The target was RimI, a ribosomal protein S18 acetylase from Burkholderiaceae: MSTARALSLRPATPADADLIASIHSTSWQATYRGLLPDAFLDGEVTRERAAYWQVRLNAPGAERRNVVIAEIAGKPIGFACVERQPDSQWGVLLDNLHALPGHQGIGVGKLLMRAVVDWARAQGESQIYLYVLEGNTPAIGFYERQGWQFVGAEPDHMGGVDITALRYVLRLESAAGTGGR

The starting binder was a nanobody: QVQLVESVGGLVQPGDSLRLSCAASGPTSLIFIMAWFRQVPGKEREFVSHIDTLGNTYYADSVEGRFTISRDSAKRTVYLQMNTLAPEDTAAYYCAASASFEPRRFVLDYFFSWGQGTLVTVSS

Here is the predicted structure of the unmutated complex.
């Protein structure tokens, strides 16, 4: 009864900047522990994510972007951000998909991924891409189980250290279904 | 809103040096990265360099070793020292500000404020 009714999605508004930033920084502080410097995770990331989401949710081009919040009984526990990238050869960018550490294993990631895929299809796109930090094994495993495929790696840096960003893609089937699904 | 103003560029000879500056005003606490981009007429803007609030720097391969980005936080100003200039460095140079440390900082949509641009010409 409660679990089937508890999970829901809603669109984000600019008023949600602080709550999204809190989920995002909490997720990074847990997920990137051991991969990024503790001084960055414990010092800068909270203020940086707050500024980032304040800017992002008020930026022009909102129609190219979809930000959704996942909730349990009205309490925000996760979010995803997906955006069209007209100049990208890789399709629509899944920029963020995060859930609070205490809410894993209840289907939040799959719910958010479904919303991302549905939105990308509605935009007429045939492919979604994302970047995931090398060493983020739980996220990589999740994406691979959802059918995402590795297509390349790029050097970058974050939090004052050099990192490797792994690019994954998900090809979207046409609505007509190939082969009579 | 954050405003960015670049210094005047210039006309220089190959091998010369030139220093650009970019002064930020407004709510600059939103700025976590200051960047330089450049654009040759008829082409897309391309990344040149950036510096974050911790002093970490990053450079495009085409300018690494010749260009140096630095900042003066007291003046809210970032600088681009361009050494050993060549004709291929001729472009309009733009300063940009971002609130993000994320790996995709080269995507233009992540920069929420831009300067007006300043022309640098390297003649033969």
């Amino acid at each position: 009864m409660s679990t089937a009714r508890a999970l829901s999605l809603r669109p984000a508004t600019p008023a949600d900047a602080d709550l999204i930033a809190s989920i995002h920084s909490t997720s990074w502080q847990a997920t990137y522990r051991g991969l990024l410097p503790d001084a960055f995770l414990d010092g800068e990331v909270t203020r940086e994510r707050a500024a980032y989401w304040q800017v992002r949710l008020n930026a022009p081009g909102a129609e190219r972007r979809n930000v959704v919040i996942a909730e349990i009984a009205g309490k925000p526990i996760g979010f995803a951000c997906v955006e069209r990238q007209p100049d990208s050869q890789w399709g629509v960018l899944l920029d963020n998909l995060h859930a609070l550490p205490g809410h894993q294993g209840i289907g939040v990631g799959k719910l958010l991924m479904r919303a991302v895929v549905d939105w990308a299809r509605a935009q007429g796109e045939s492919q979604i891409y994302l970047y995931v930090l090398e060493g983020n094994t739980p996220a990589i495993g999740f994406y691979e189980r959802q059918g995402w495929q590795f297509v390349g790696a790029e050097p970058d840096h974050m939090g004052g250290v050099d990192i490797t960003a792994l690019r994954y893609v998900l090809r979207l089937e046409s609505a007509a279904g190939t082969g009579g699904r | 809103q954050v405003q960015l103003v670049e210094s005047v560029g210039g006309l220089v000879q190959p091998g010369d040096s030139l220093r650009l500056s970019c002064a930020a005003s407004g709510p600059t606490s939103l700025i976590f990265i200051m960047a330089w981009f450049r654009q040759v007429p008829g082409k897309e803007r391309e990344f040149v360099s950036h510096i974050d609030t911790l002093g970490n720097t990053y450079y495009a391969d085409s300018v690494e070793g010749r260009f140096t980005i630095s900042r003066d936080s007291a003046k809210r100003t970032v600088y681009l020292q361009m050494n050993t200039l060549a004709p291929e460095d001729t472009a309009a140079y733009y300063c940009a500000a971002s609130a993000s440390f994320e790996p995709r900082r080269f995507v233009l949509d992540y920069f929420f404020s831009w300067g007006q641009g300043t022309l640098v010409t390297v003649s033969s």

We'll number residues sequentially along each chain, rather than by an antibody scheme. Every structure here was modelled, and every effect on binding comes from computation, not experiment.

The site had a helical side, including the target's Glu44, Glu48, Tyr52 and Val55, and a side built from strands, including Asp95, Tyr131, Asp156 and His157. The binder's CDR1 lay against the helical side, while CDR2 and CDR3 reached both. Each trial altered the best design so far, which we'll call the baseline.

## Trial 1: position 107

With valine 107 to isoleucine, in CDR3, the binder was predicted to grip the target better. Valine had only grazed the target's Gln85, whereas isoleucine settled against its Leu93 and Tyr131. The extra carbon probably brought this greasy surface within reach. The change joined the baseline.

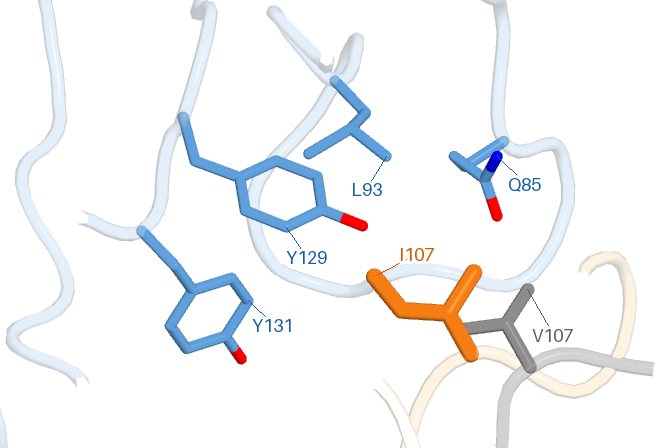
Valine 107 to isoleucine near the target's Leu93 and Tyr131, with the old side chain gray, the new one orange and target residues blue. Here and below, any dashes link polar atoms that lie close in one sampled model; the text counts only contacts that most of the models share.

## Trial 2: position 110

The thing to know about tyrosine 110 to aspartate, in CDR3, is that it weakened the modelled interaction. Tyrosine had rested against the target's Asp95 and hydrogen-bonded to it. Aspartate did neither and put negative charge beside negative charge, a likely source of repulsion. Tyrosine stayed.

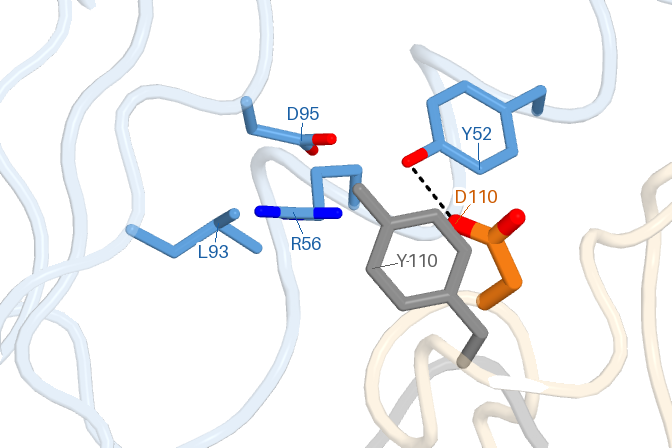
Tyrosine 110 to aspartate, with the target's Tyr52, Leu93 and Asp95.

## Trial 3: position 53

Against the baseline, threonine 53 to isoleucine, in CDR2, came out far weaker in prediction. Threonine had only brushed the target's Glu44. A larger, nonpolar group may suit that acidic neighbour poorly, but the variant could not be placed reliably, so the cause is unclear. It was dropped.

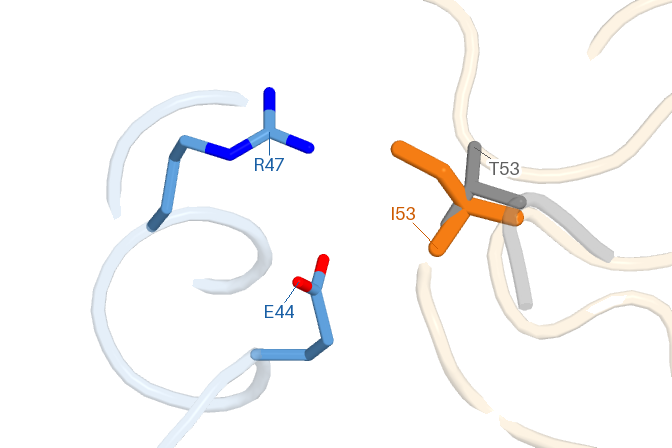
Threonine 53 to isoleucine, laid onto the earlier pose near the target's Glu44 and Arg47.

## Trial 4: positions 32 and 58

With phenylalanine 32 to isoleucine in CDR1 and tyrosine 58 to tryptophan in CDR2, predicted engagement faded. Phenylalanine had spanned the target's Arg47, Glu48 and Ala51; isoleucine kept only Glu48. Tryptophan still met the target's His157 and lay against Pro155, but lost tyrosine's hydrogen bond to the Pro155 backbone and its contact with Asp156. Either change could be responsible, and neither was kept.

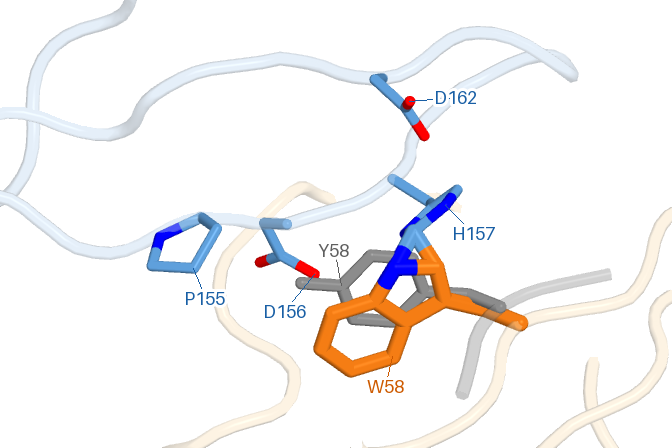
Tyrosine 58 to tryptophan, with the target's Pro155, Asp156 and His157.

## Trial 5: position 32

With phenylalanine 32 to aspartate, the binder was expected to grip far worse. No dependable model of the complex emerged. Plausibly, a short acid could not replace the ring's broad cover of the helix and was unwelcome near the target's Glu48. Phenylalanine remained.

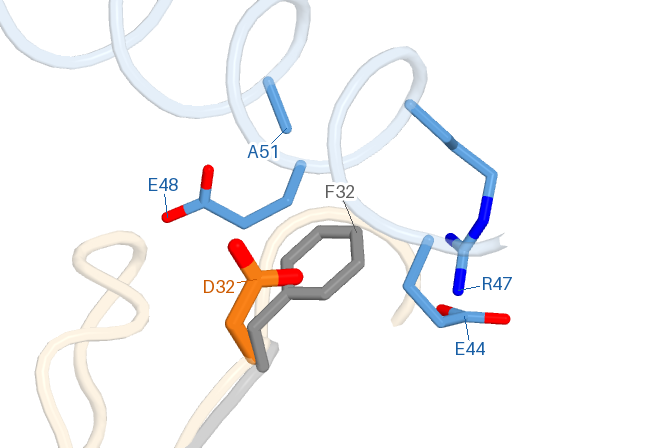
Phenylalanine 32 to aspartate, laid onto the earlier pose beside the target's Arg47, Glu48 and Ala51.

## Trial 6: position 56

Asparagine 56 to aspartate, in CDR2, strengthened the computed interaction. Asparagine had leaned on the target's Gly160, while aspartate hydrogen-bonded to His157, and a carboxylate is a good partner for histidine. That bond may have helped here, though contacts also shifted elsewhere, with the binder's Phe106 reaching the target's Asp156. Aspartate entered the baseline.

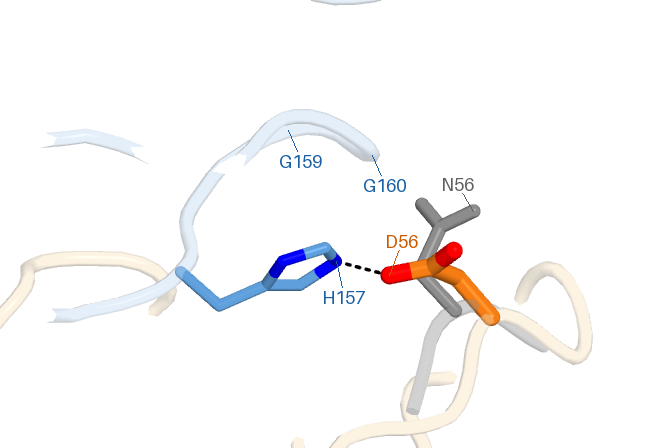
Asparagine 56 to aspartate, with the target's His157, Gly159 and Gly160.

## Trial 7: positions 57 and 101

Threonine 57 to isoleucine in CDR2, together with phenylalanine 101 to histidine in CDR3, was predicted to be far weaker than the baseline. Position 57 skimmed the target's His157 either way. Histidine kept phenylalanine's contacts with the target's Phe40 and Glu48 but lost Glu44 and Met158. That makes the smaller, more polar ring a suspect, although it was not tested alone. Both changes were discarded.

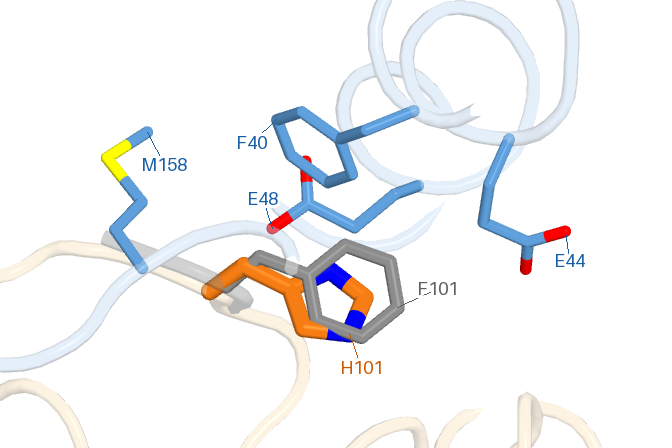
Phenylalanine 101 to histidine, with the target's Phe40, Glu44, Glu48 and Met158.

## Trial 8: position 106

For phenylalanine 106 to tyrosine, in CDR3, engagement likely remained steady in the model. Both rings lay against the target's Tyr131 and Glu154, though tyrosine lost Asp156. The added hydroxyl apparently offered little, and the baseline stood.

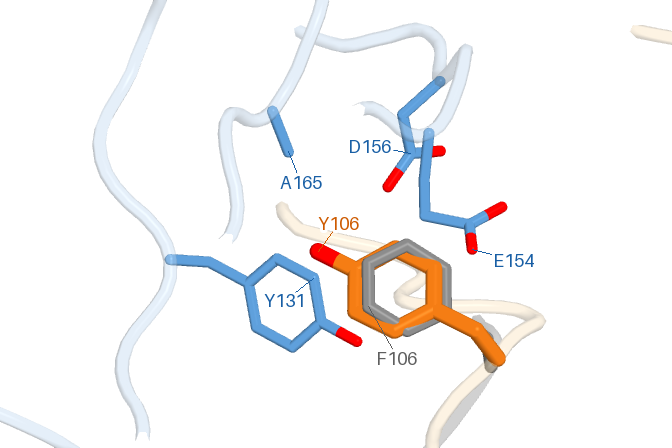
Phenylalanine 106 to tyrosine, with the target's Tyr131, Glu154 and Asp156.

## Trial 9: position 104

With arginine 104 to proline, in CDR3, the predicted grip was worse. Arginine had made a salt bridge with the target's Asp95 and a backbone hydrogen bond to Asp156. Proline merely grazed Asp156. It has neither a charge nor a backbone NH, and it constrains the loop, any of which could matter. Arginine stayed.

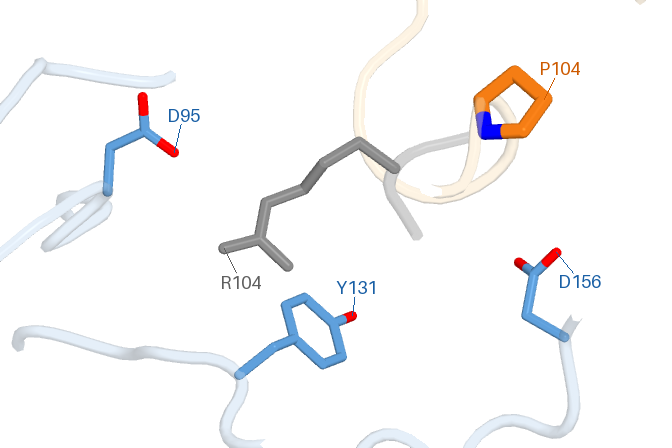
Arginine 104 to proline, with the target's Asp95, Tyr131 and Asp156.

## Trial 10: position 110

Tyrosine 110 to aspartate, now on the baseline containing Asp56, greatly weakened the modelled interaction. Aspartate found a hydrogen bond to the target's Tyr52, but again traded tyrosine's bond with Asp95 for a like-charge encounter. The binder shifted, and its Asp56 let go of the target's His157. Repulsion would fit both attempts, and tyrosine was retained.

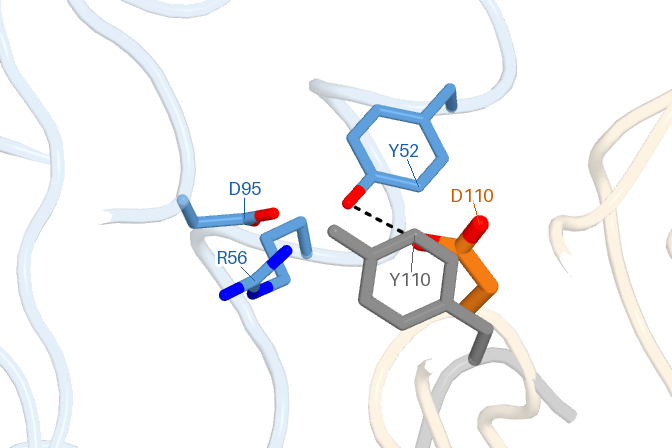
Tyrosine 110 to aspartate, with the target's Tyr52, Arg56 and Asp95.

## Trial 11: position 54

Set against the baseline, leucine 54 to phenylalanine, in CDR2, was computed to be far weaker. Leucine had rested on the target's Glu44. A rigid ring may have been too bulky there, but without a trustworthy structure that remains a guess. Leucine stayed.

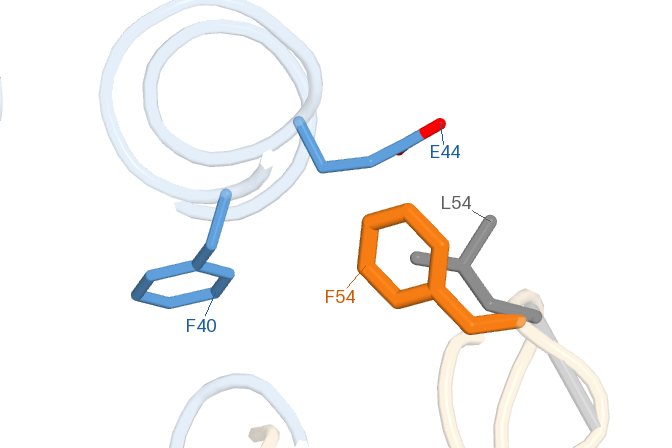
Leucine 54 to phenylalanine, with the target's Phe40 and Glu44.

## Trial 12: position 102

For glutamate 102 to tryptophan, in CDR3, predicted engagement intensified. Glutamate had touched the target's Trp28 and formed a salt bridge with Arg49, but sat close to the acidic Asp95. Tryptophan instead nestled against the target's Met158 and Ile163 and hydrogen-bonded to Asp156. Burying nonpolar surface and relieving repulsion probably outweighed the lost salt bridge. The change was carried forward.

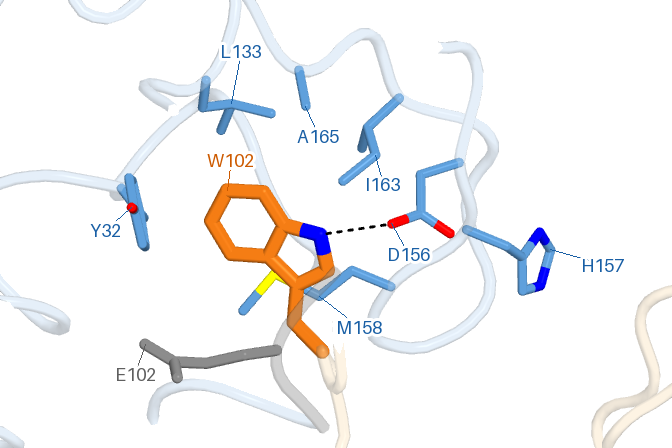
Glutamate 102 to tryptophan, with the target's Asp156, Met158 and Ile163.

## Trial 13: position 30

With leucine 30 to threonine, in CDR1, the binder was expected to grip about the same. Leucine had covered the target's Ala51 and Val55, and threonine kept only Val55, suggesting that this Ala51 contact mattered little. The baseline kept leucine.

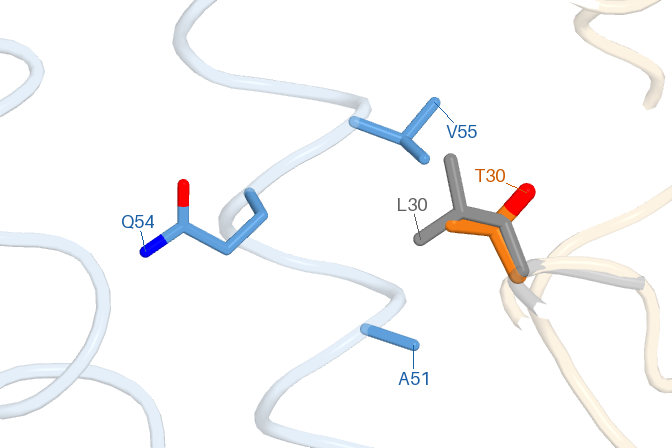
Leucine 30 to threonine, with the target's Ala51, Gln54 and Val55.

## Trial 14: position 99

Alanine 99 to leucine, in CDR3, sharply weakened the predicted interaction. Alanine had fitted against the target's Ala51 and Val55; leucine met Tyr52 and Val55. Meanwhile the binder's Leu30 lost the target's Ala51, and its Phe112 lost Val55. The larger side chain may have wedged its neighbours off the helix. Alanine remained.

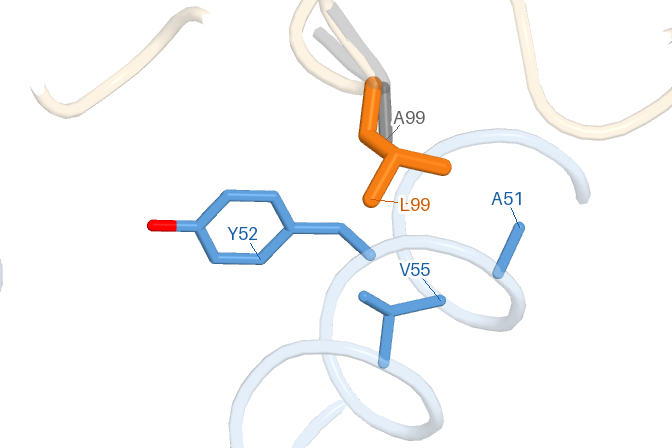
Alanine 99 to leucine, with the target's Ala51, Tyr52 and Val55.

## Trial 15: position 100

Compared with the baseline, serine 100 to tryptophan, in CDR3, was far weaker in the model. Serine had hydrogen-bonded to the target's Glu48 and Arg49 while touching Tyr52. Tryptophan pressed against Arg49 and Tyr52 without those bonds, so bulk seemed a poor substitute for a small hydroxyl. Serine stayed.

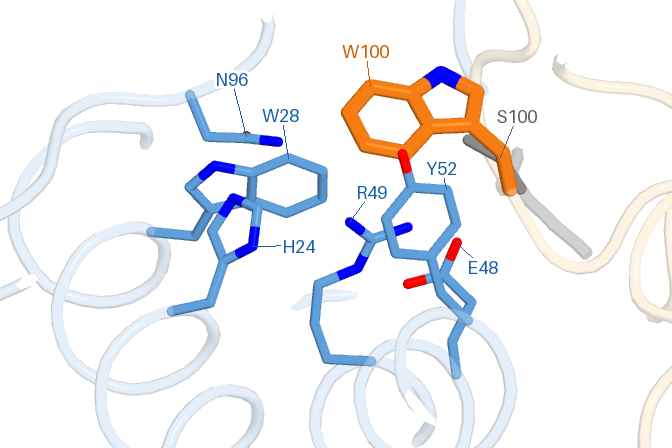
Serine 100 to tryptophan, with the target's Glu48, Arg49 and Tyr52.

## Trial 16: positions 56 and 106

With aspartate 56 to asparagine and phenylalanine 106 to tyrosine, computed engagement intensified. Asparagine gave up the bond to the target's His157 and returned to Gly160. Tyrosine only skirted the target's Asp156 and His157, where phenylalanine had rested on Tyr131, Glu154 and Asp156. Elsewhere, the binder's Leu54, Phe101 and Trp102 gained contacts with the target's Glu44, Gly159 and Tyr131, respectively.

Earlier, aspartate had beaten asparagine and tyrosine had made little difference, so these preferences seem to depend on the surrounding sequence. Neither change can take the credit alone. Both were kept.

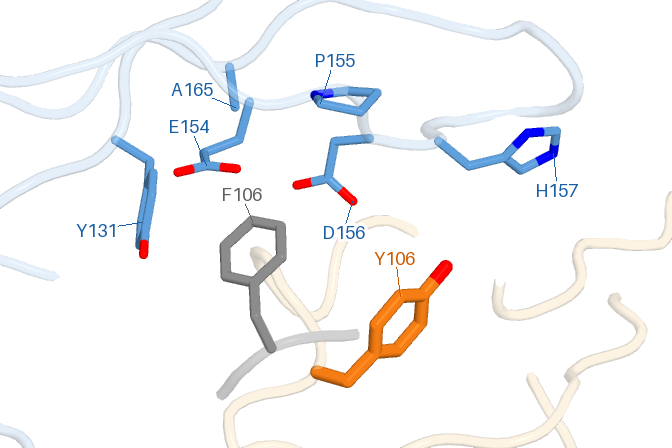
Phenylalanine 106 to tyrosine, with the target's Tyr131, Glu154, Asp156 and His157.

## The resulting design

That variant was the best overall, with a confidently modelled interface and far better predicted binding than the start. It differed from the start by Trp102, Tyr106 and Ile107: QVQLVESVGGLVQPGDSLRLSCAASGPTSLIFIMAWFRQVPGKEREFVSHIDTLGNTYYADSVEGRFTISRDSAKRTVYLQMNTLAPEDTAAYYCAASASFWPRRYILDYFFSWGQGTLVTVSS

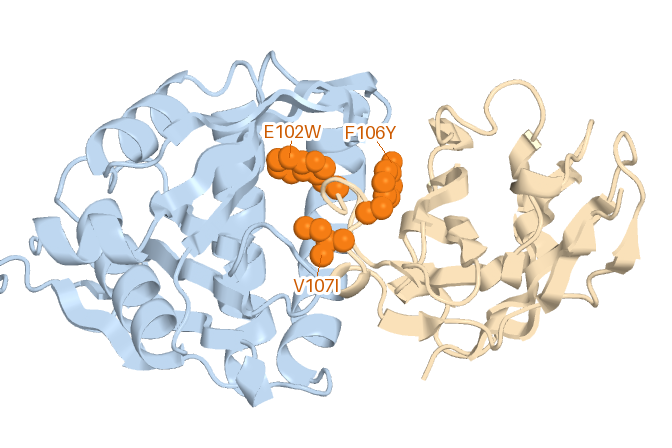
The whole final complex, with the target pale blue, the binder pale orange and side chains that differ from the start as orange spheres.

So what does this target want? On the strands, the predictions favored nonpolar reach from CDR3: tryptophan at 102 against the target's Met158 and Ile163, and isoleucine at 107 against Leu93 and Tyr131. Around the target's Asp95, they favored the binder's positively charged Arg104 and hydrogen-bonding Tyr110.

On the helical side, they favored keeping the binder's aromatic Phe32, small Ala99 and small, polar Ser100, and more tentatively Phe101. Binder position 30 tolerated threonine, while the choices at 56 and 106 seemed to depend on context.

The things to avoid, by these predictions, were acids near the target's Asp95 or at binder position 32, proline at 104, and added bulk at 53, 54, 99 and 100.